Engineer: The target is a bacterial GLPGLI family protein, possibly a single domain of it. Its site combines strands, loops and a helix, and the binder is a nanobody.

Target: MSRKKTFDDGSYVEWVDRETLKYTSGDFSVLVWVDFEPGLFSGGRIIKASSIKNWDAKPAGSPATIDEDIKQDIINKIQQYYKSFKKKYRVEKSSD

Starting nanobody: QVQLVESGGGLVQPGGSLRLSCAASRSLSDPTFAGWYRQAPGKERESVASHGIGLPDKYADSVKGRFTISRDNAKNTVYLQMNSLKPEDTAVYYCTTFDPVLDEDSWGQGTQVTVSS

How do they meet?

Analyst: The structures and binding effects are all predictions, not measurements, and may be mistaken. With each chain numbered sequentially, CDR1 and CDR2 lie against target R3 and W15 through R18. The framework meets target R18, E19 and F36, and CDR3 extends to target R45, Y82, F85 and K87.

Engineer: What does I53R/E104T do to this parent?

Analyst: It is predicted to impair binding severely. In CDR2, residue 53 trades a backbone hydrogen bond with target R3 for one with V16, and framework S47 and A49 lose their bonds to target R18. CDR3 residue 104 only grazes target K87 either way. Repulsion between the new arginine and target R3 may contribute.

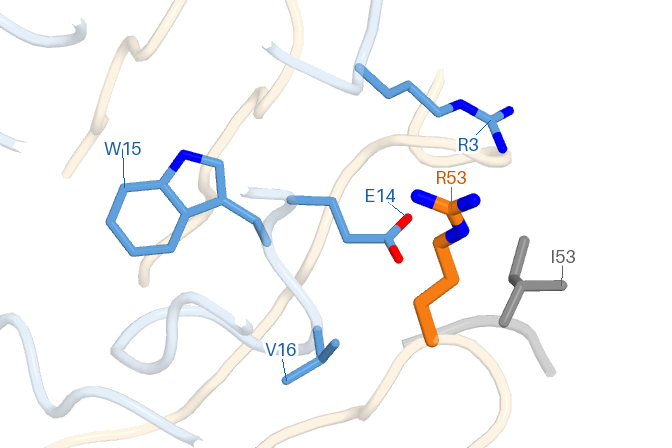
I53R near target R3, E14, W15 and V16, with the old binder overlaid on the new pose, the old side chain gray, the new orange and target residues blue. Dashes in these pictures mark polar contacts in a single prediction; some don't hold up in repeat predictions, and the text doesn't count them.

Engineer: And D30E/G52S?

Analyst: The predicted effect is strongly negative. CDR1 residue 30 keeps its charge but loses its salt bridge to target R3, while the CDR2 serine merely brushes target V16 and D17. Binder S47 and A49 again release target R18, suggesting a shifted fit.

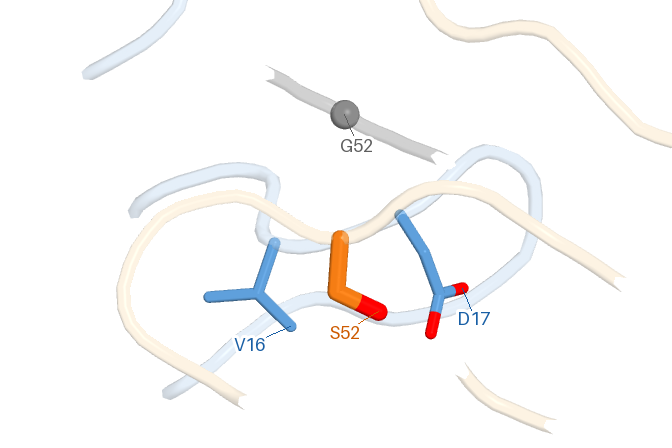
G52S near target V16 and D17, with the old binder overlaid on the new pose.

Engineer: What about F98V/D103T in CDR3?

Analyst: This step is predicted to be highly deleterious. In the parent, F98 rests against target W15 and R18, and D103 contacts target Y82, F85, K87 and Y89. The variant cannot be placed reliably, so lost packing is only a possible cause.

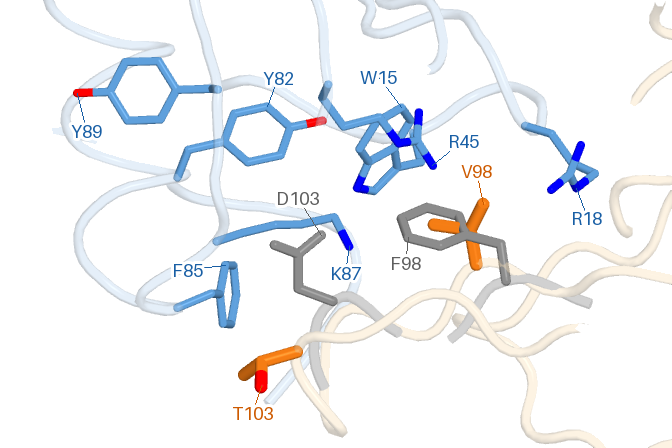
F98V/D103T with target W15, R18, Y82, F85, K87 and Y89.

Engineer: And V101L/D103F, in the same loop?

Analyst: It is predicted to improve binding and becomes the parent. Residue 103 gives up its salt bridge to target K87 and hydrogen bond to Y89, but its ring adds target W15 and Y81 to its packing partners. Binder L101 touches target S2 but no longer M1. Filling an aromatic patch plausibly outweighs the lost salt bridges, including those of binder K58 and D105 to target D17 and K87, though neither replacement is isolated.

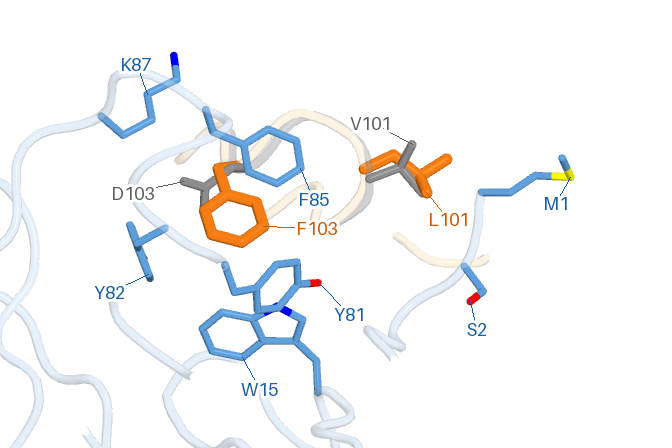
V101L/D103F with target M1, S2, W15, Y81, Y82, F85 and K87.

Engineer: How does P31L/F103D fare?

Analyst: It is expected to reduce affinity sharply. The CDR1 leucine adds contact with target M1 and S2, but aspartate at 103 loses target W15, Y81 and Y82. That fits a patch preferring a ring, although the leucine may share the blame.

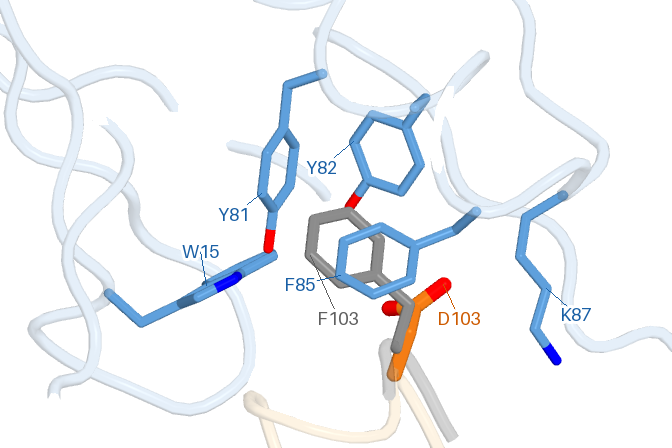
F103D with target W15, Y81, Y82, F85 and K87.

Engineer: What comes of I53F/F98K?

Analyst: The predicted effect is very negative, and no dependable complex emerges. The parent's I53 makes a backbone hydrogen bond to target R3, and its F98 lies against target W15 and R18. Lysine would replace that flat ring with positive charge beside an arginine, a plausible mismatch.

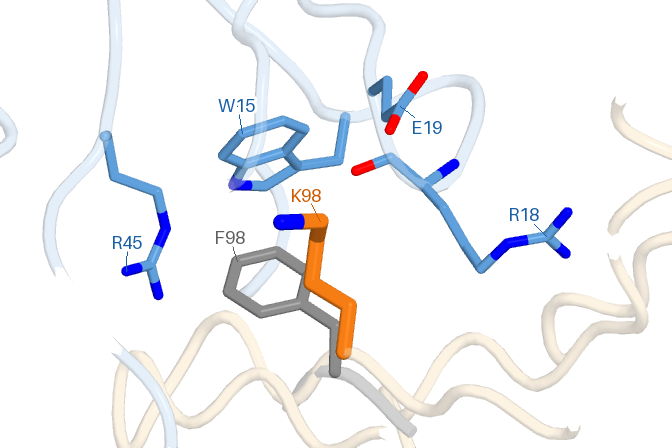
F98K with target W15, R18, E19 and R45.

Engineer: And G35F/D105E?

Analyst: These replacements are predicted to impair binding greatly. CDR1 residue 35 now presses against target R18, and CDR3 E105 bridges to target R18 as well as R45. However, binder F33 loses target R18, and binder Y37 loses target E19. A ring in place of glycine may crowd its neighbours.

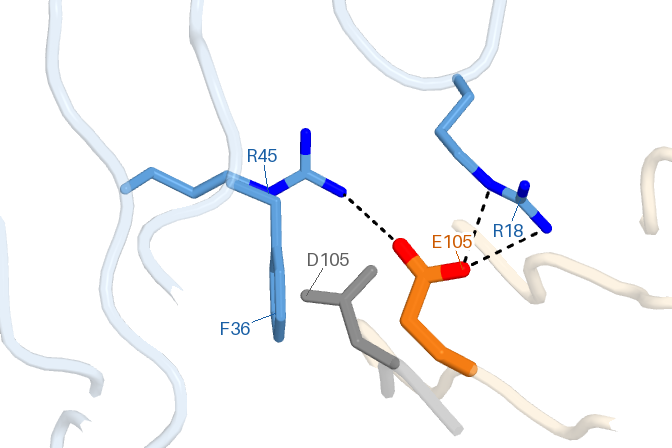
D105E with target R18, F36 and R45.

Engineer: What about F98P/F103Y?

Analyst: It is predicted to be strongly deleterious. Both parent rings touch target W15, and the variant has no trustworthy placement. Proline removes one ring and may distort CDR3, but the tyrosine's effect cannot be separated.

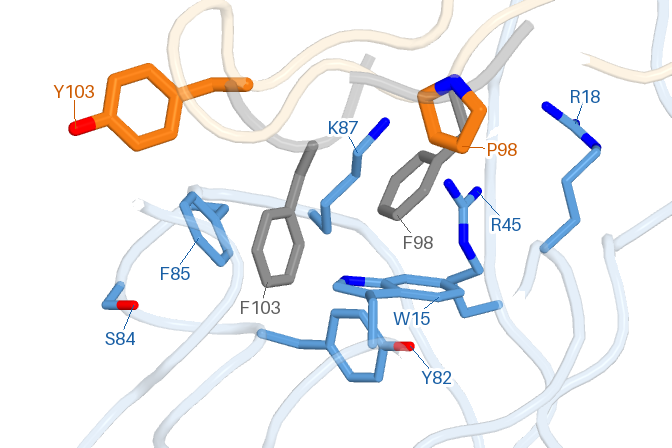
F98P/F103Y with target W15, R18, Y82, F85 and K87.

Engineer: And P31D/T96R?

Analyst: The pair is expected to reduce affinity. Where proline simply lies against target R3, D31 adds a salt bridge and hydrogen bonds to target S2 and R3. In CDR3, residue 96 loses its hydrogen bond to target R18, and the arginine settles on target F36, near target R45. That repulsion may outweigh the gains.

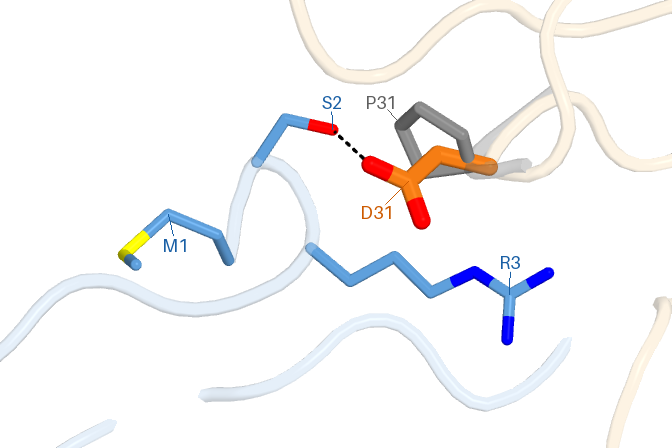
P31D with target M1, S2 and R3.

Engineer: How about F98L/D105L?

Analyst: A large negative effect on binding is predicted. The step removes the ring facing target W15 and R18 and the acid paired with target R45. Either could matter, but the modelled complex is too uncertain to say.

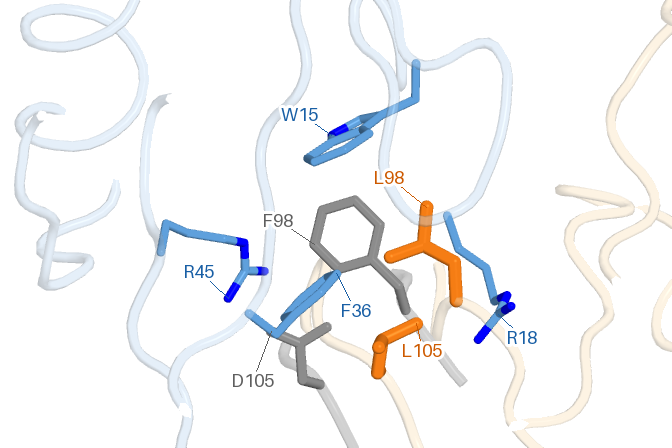
F98L/D105L with target W15, R18, F36 and R45.

Engineer: And P31D/I53E?

Analyst: This is expected to enhance affinity, and both replacements carry forward. D31 again bonds to target S2 and R3, and binder K58 regains its salt bridge to target D17. E53 keeps the backbone bond to target R3 without forming a salt bridge. Extra negative charge probably suits this region, which also points to T96R as the earlier liability.

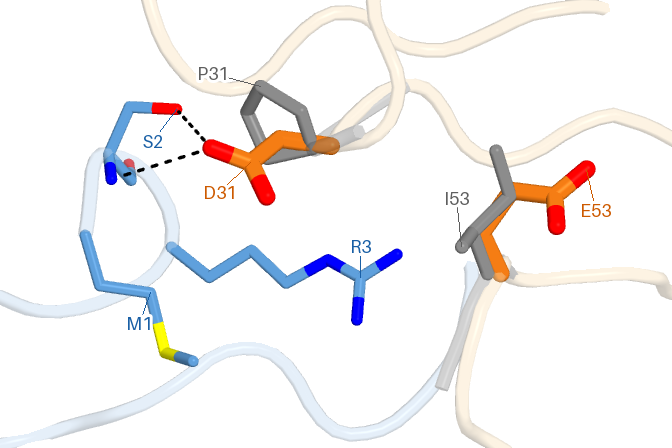
P31D/I53E with target M1, S2 and R3.

Engineer: What does P100I/L101F do?

Analyst: It is predicted to impair binding substantially. Both CDR3 residues lose target S2, with F101 moving to target M1, and binder D31 loses its hydrogen bonds to target S2 and R3. Added bulk or lost proline rigidity may unsettle the target's N-terminus.

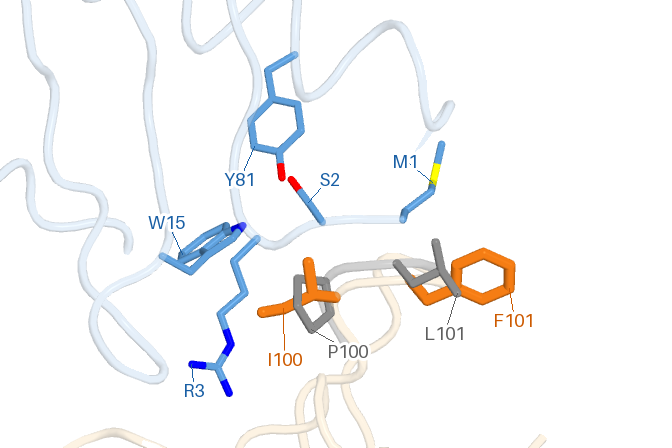
P100I/L101F with target M1, S2, R3, W15 and Y81.

Engineer: And F33D/T96D?

Analyst: The predicted effect is strongly negative. D33 forms a salt bridge with target R3, and D96 turns a hydrogen bond to target R18 into another. Yet CDR1 loses the ring covering target W15 and V16, and binder D31 loses its bonds to target S2. Charge pairing apparently cannot repay those losses.

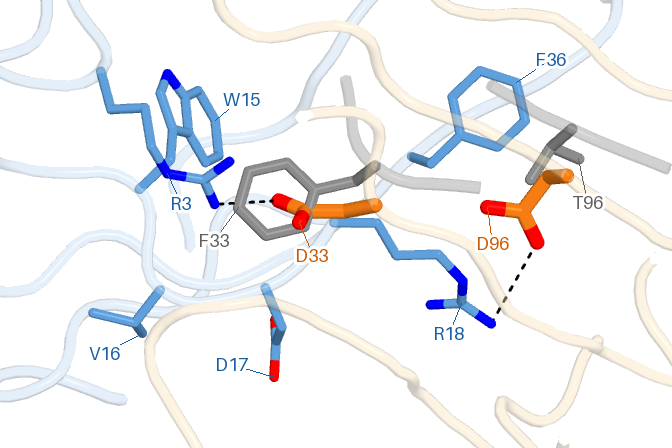
F33D/T96D with target R3, W15, V16, D17, R18 and F36.

Engineer: What about T96E?

Analyst: It is predicted to be beneficial and joins the parent. Threonine hydrogen-bonds to target R18, whereas the longer, charged glutamate forms salt bridges with both target R18 and R45. Framework W36 and Y37 gain hydrogen bonds to target R18, although binder F103 slips off target Y81 and K87. This single replacement earns the credit, probably by complementing both arginines.

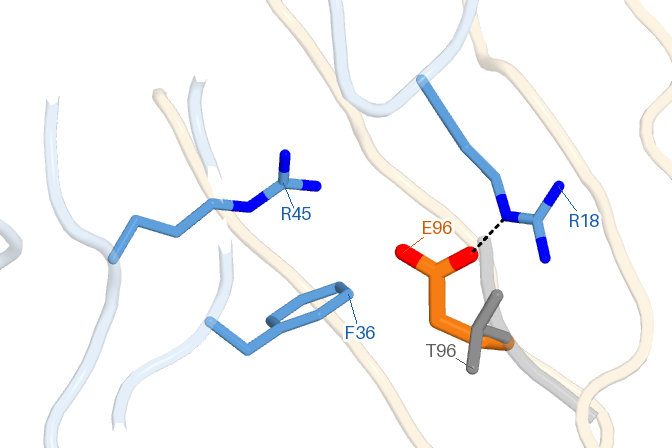
T96E with target R18, F36 and R45.

Engineer: And G35M/G52S?

Analyst: It is expected to reduce affinity greatly. Both glycines have little target contact, whereas M35 leans on target R18 and S52 hydrogen-bonds to target R3. But binder D30, D31 and W36 lose backbone bonds to those arginines, and the binder's own R45 approaches target R18. As in the earlier steps at these positions, the glycines may leave necessary room.

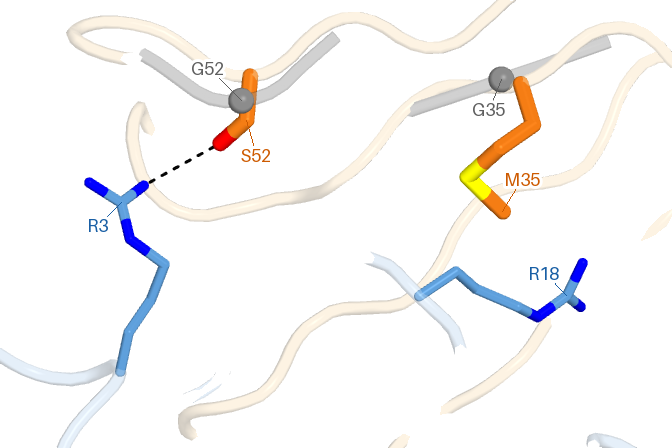
G35M/G52S with target R3 and R18.

Engineer: How does F33D/P100E fare?

Analyst: It is predicted to be severely deleterious, with no credible bound arrangement. The parent's F33 and P100 both cover target R3 and W15, so two acids may strip away needed nonpolar contact.

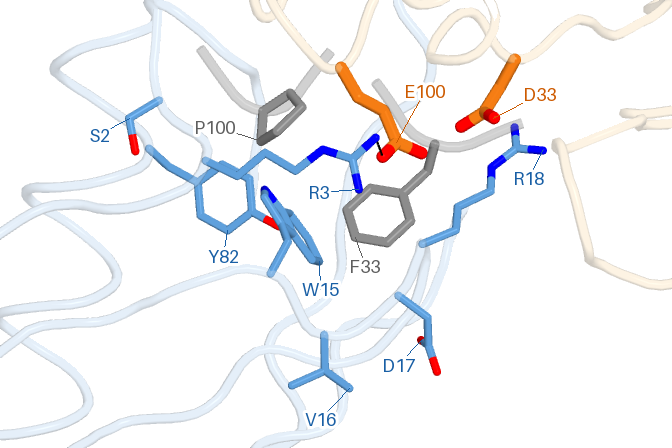
F33D/P100E with target S2, R3, W15, V16, D17, R18 and Y82.

Engineer: Which design comes out best?

Analyst: The one carrying P31D/I53E/T96E/V101L/D103F, a combination predicted to improve binding greatly over the start.

Its sequence: QVQLVESGGGLVQPGGSLRLSCAASRSLSDDTFAGWYRQAPGKERESVASHGEGLPDKYADSVKGRFTISRDNAKNTVYLQMNSLKPEDTAVYYCETFDPLLFEDSWGQGTQVTVSS

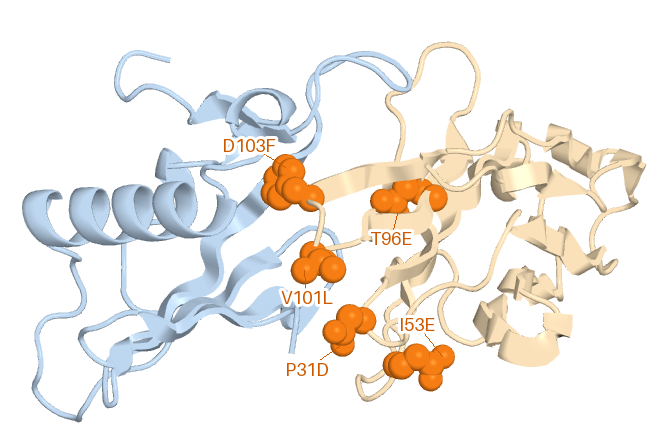
The final complex, with the target pale blue, the binder pale orange and side chains differing from the start as orange spheres.

Engineer: So what does this target want from a binder?

Analyst: The predictions favor acids facing its arginines and rings around its W15. On the binder, that means E96 reaching target R18 and R45, D105 paired with target R45, and D31 and E53 near target R3. Binder F33, F98, P100 and F103 surround target W15, with F103 extending to target Y82 and F85, while framework Y37 and W107 cover target F36.

They disfavor positive charge at binder 53, 96 or 98, larger residues at 35 or 52, and giving up those rings or P100. Most of these lessons come from paired replacements, so individual preferences remain inferences. New contacts look least useful when they disturb the existing hydrogen bonds to target S2, R3 and R18.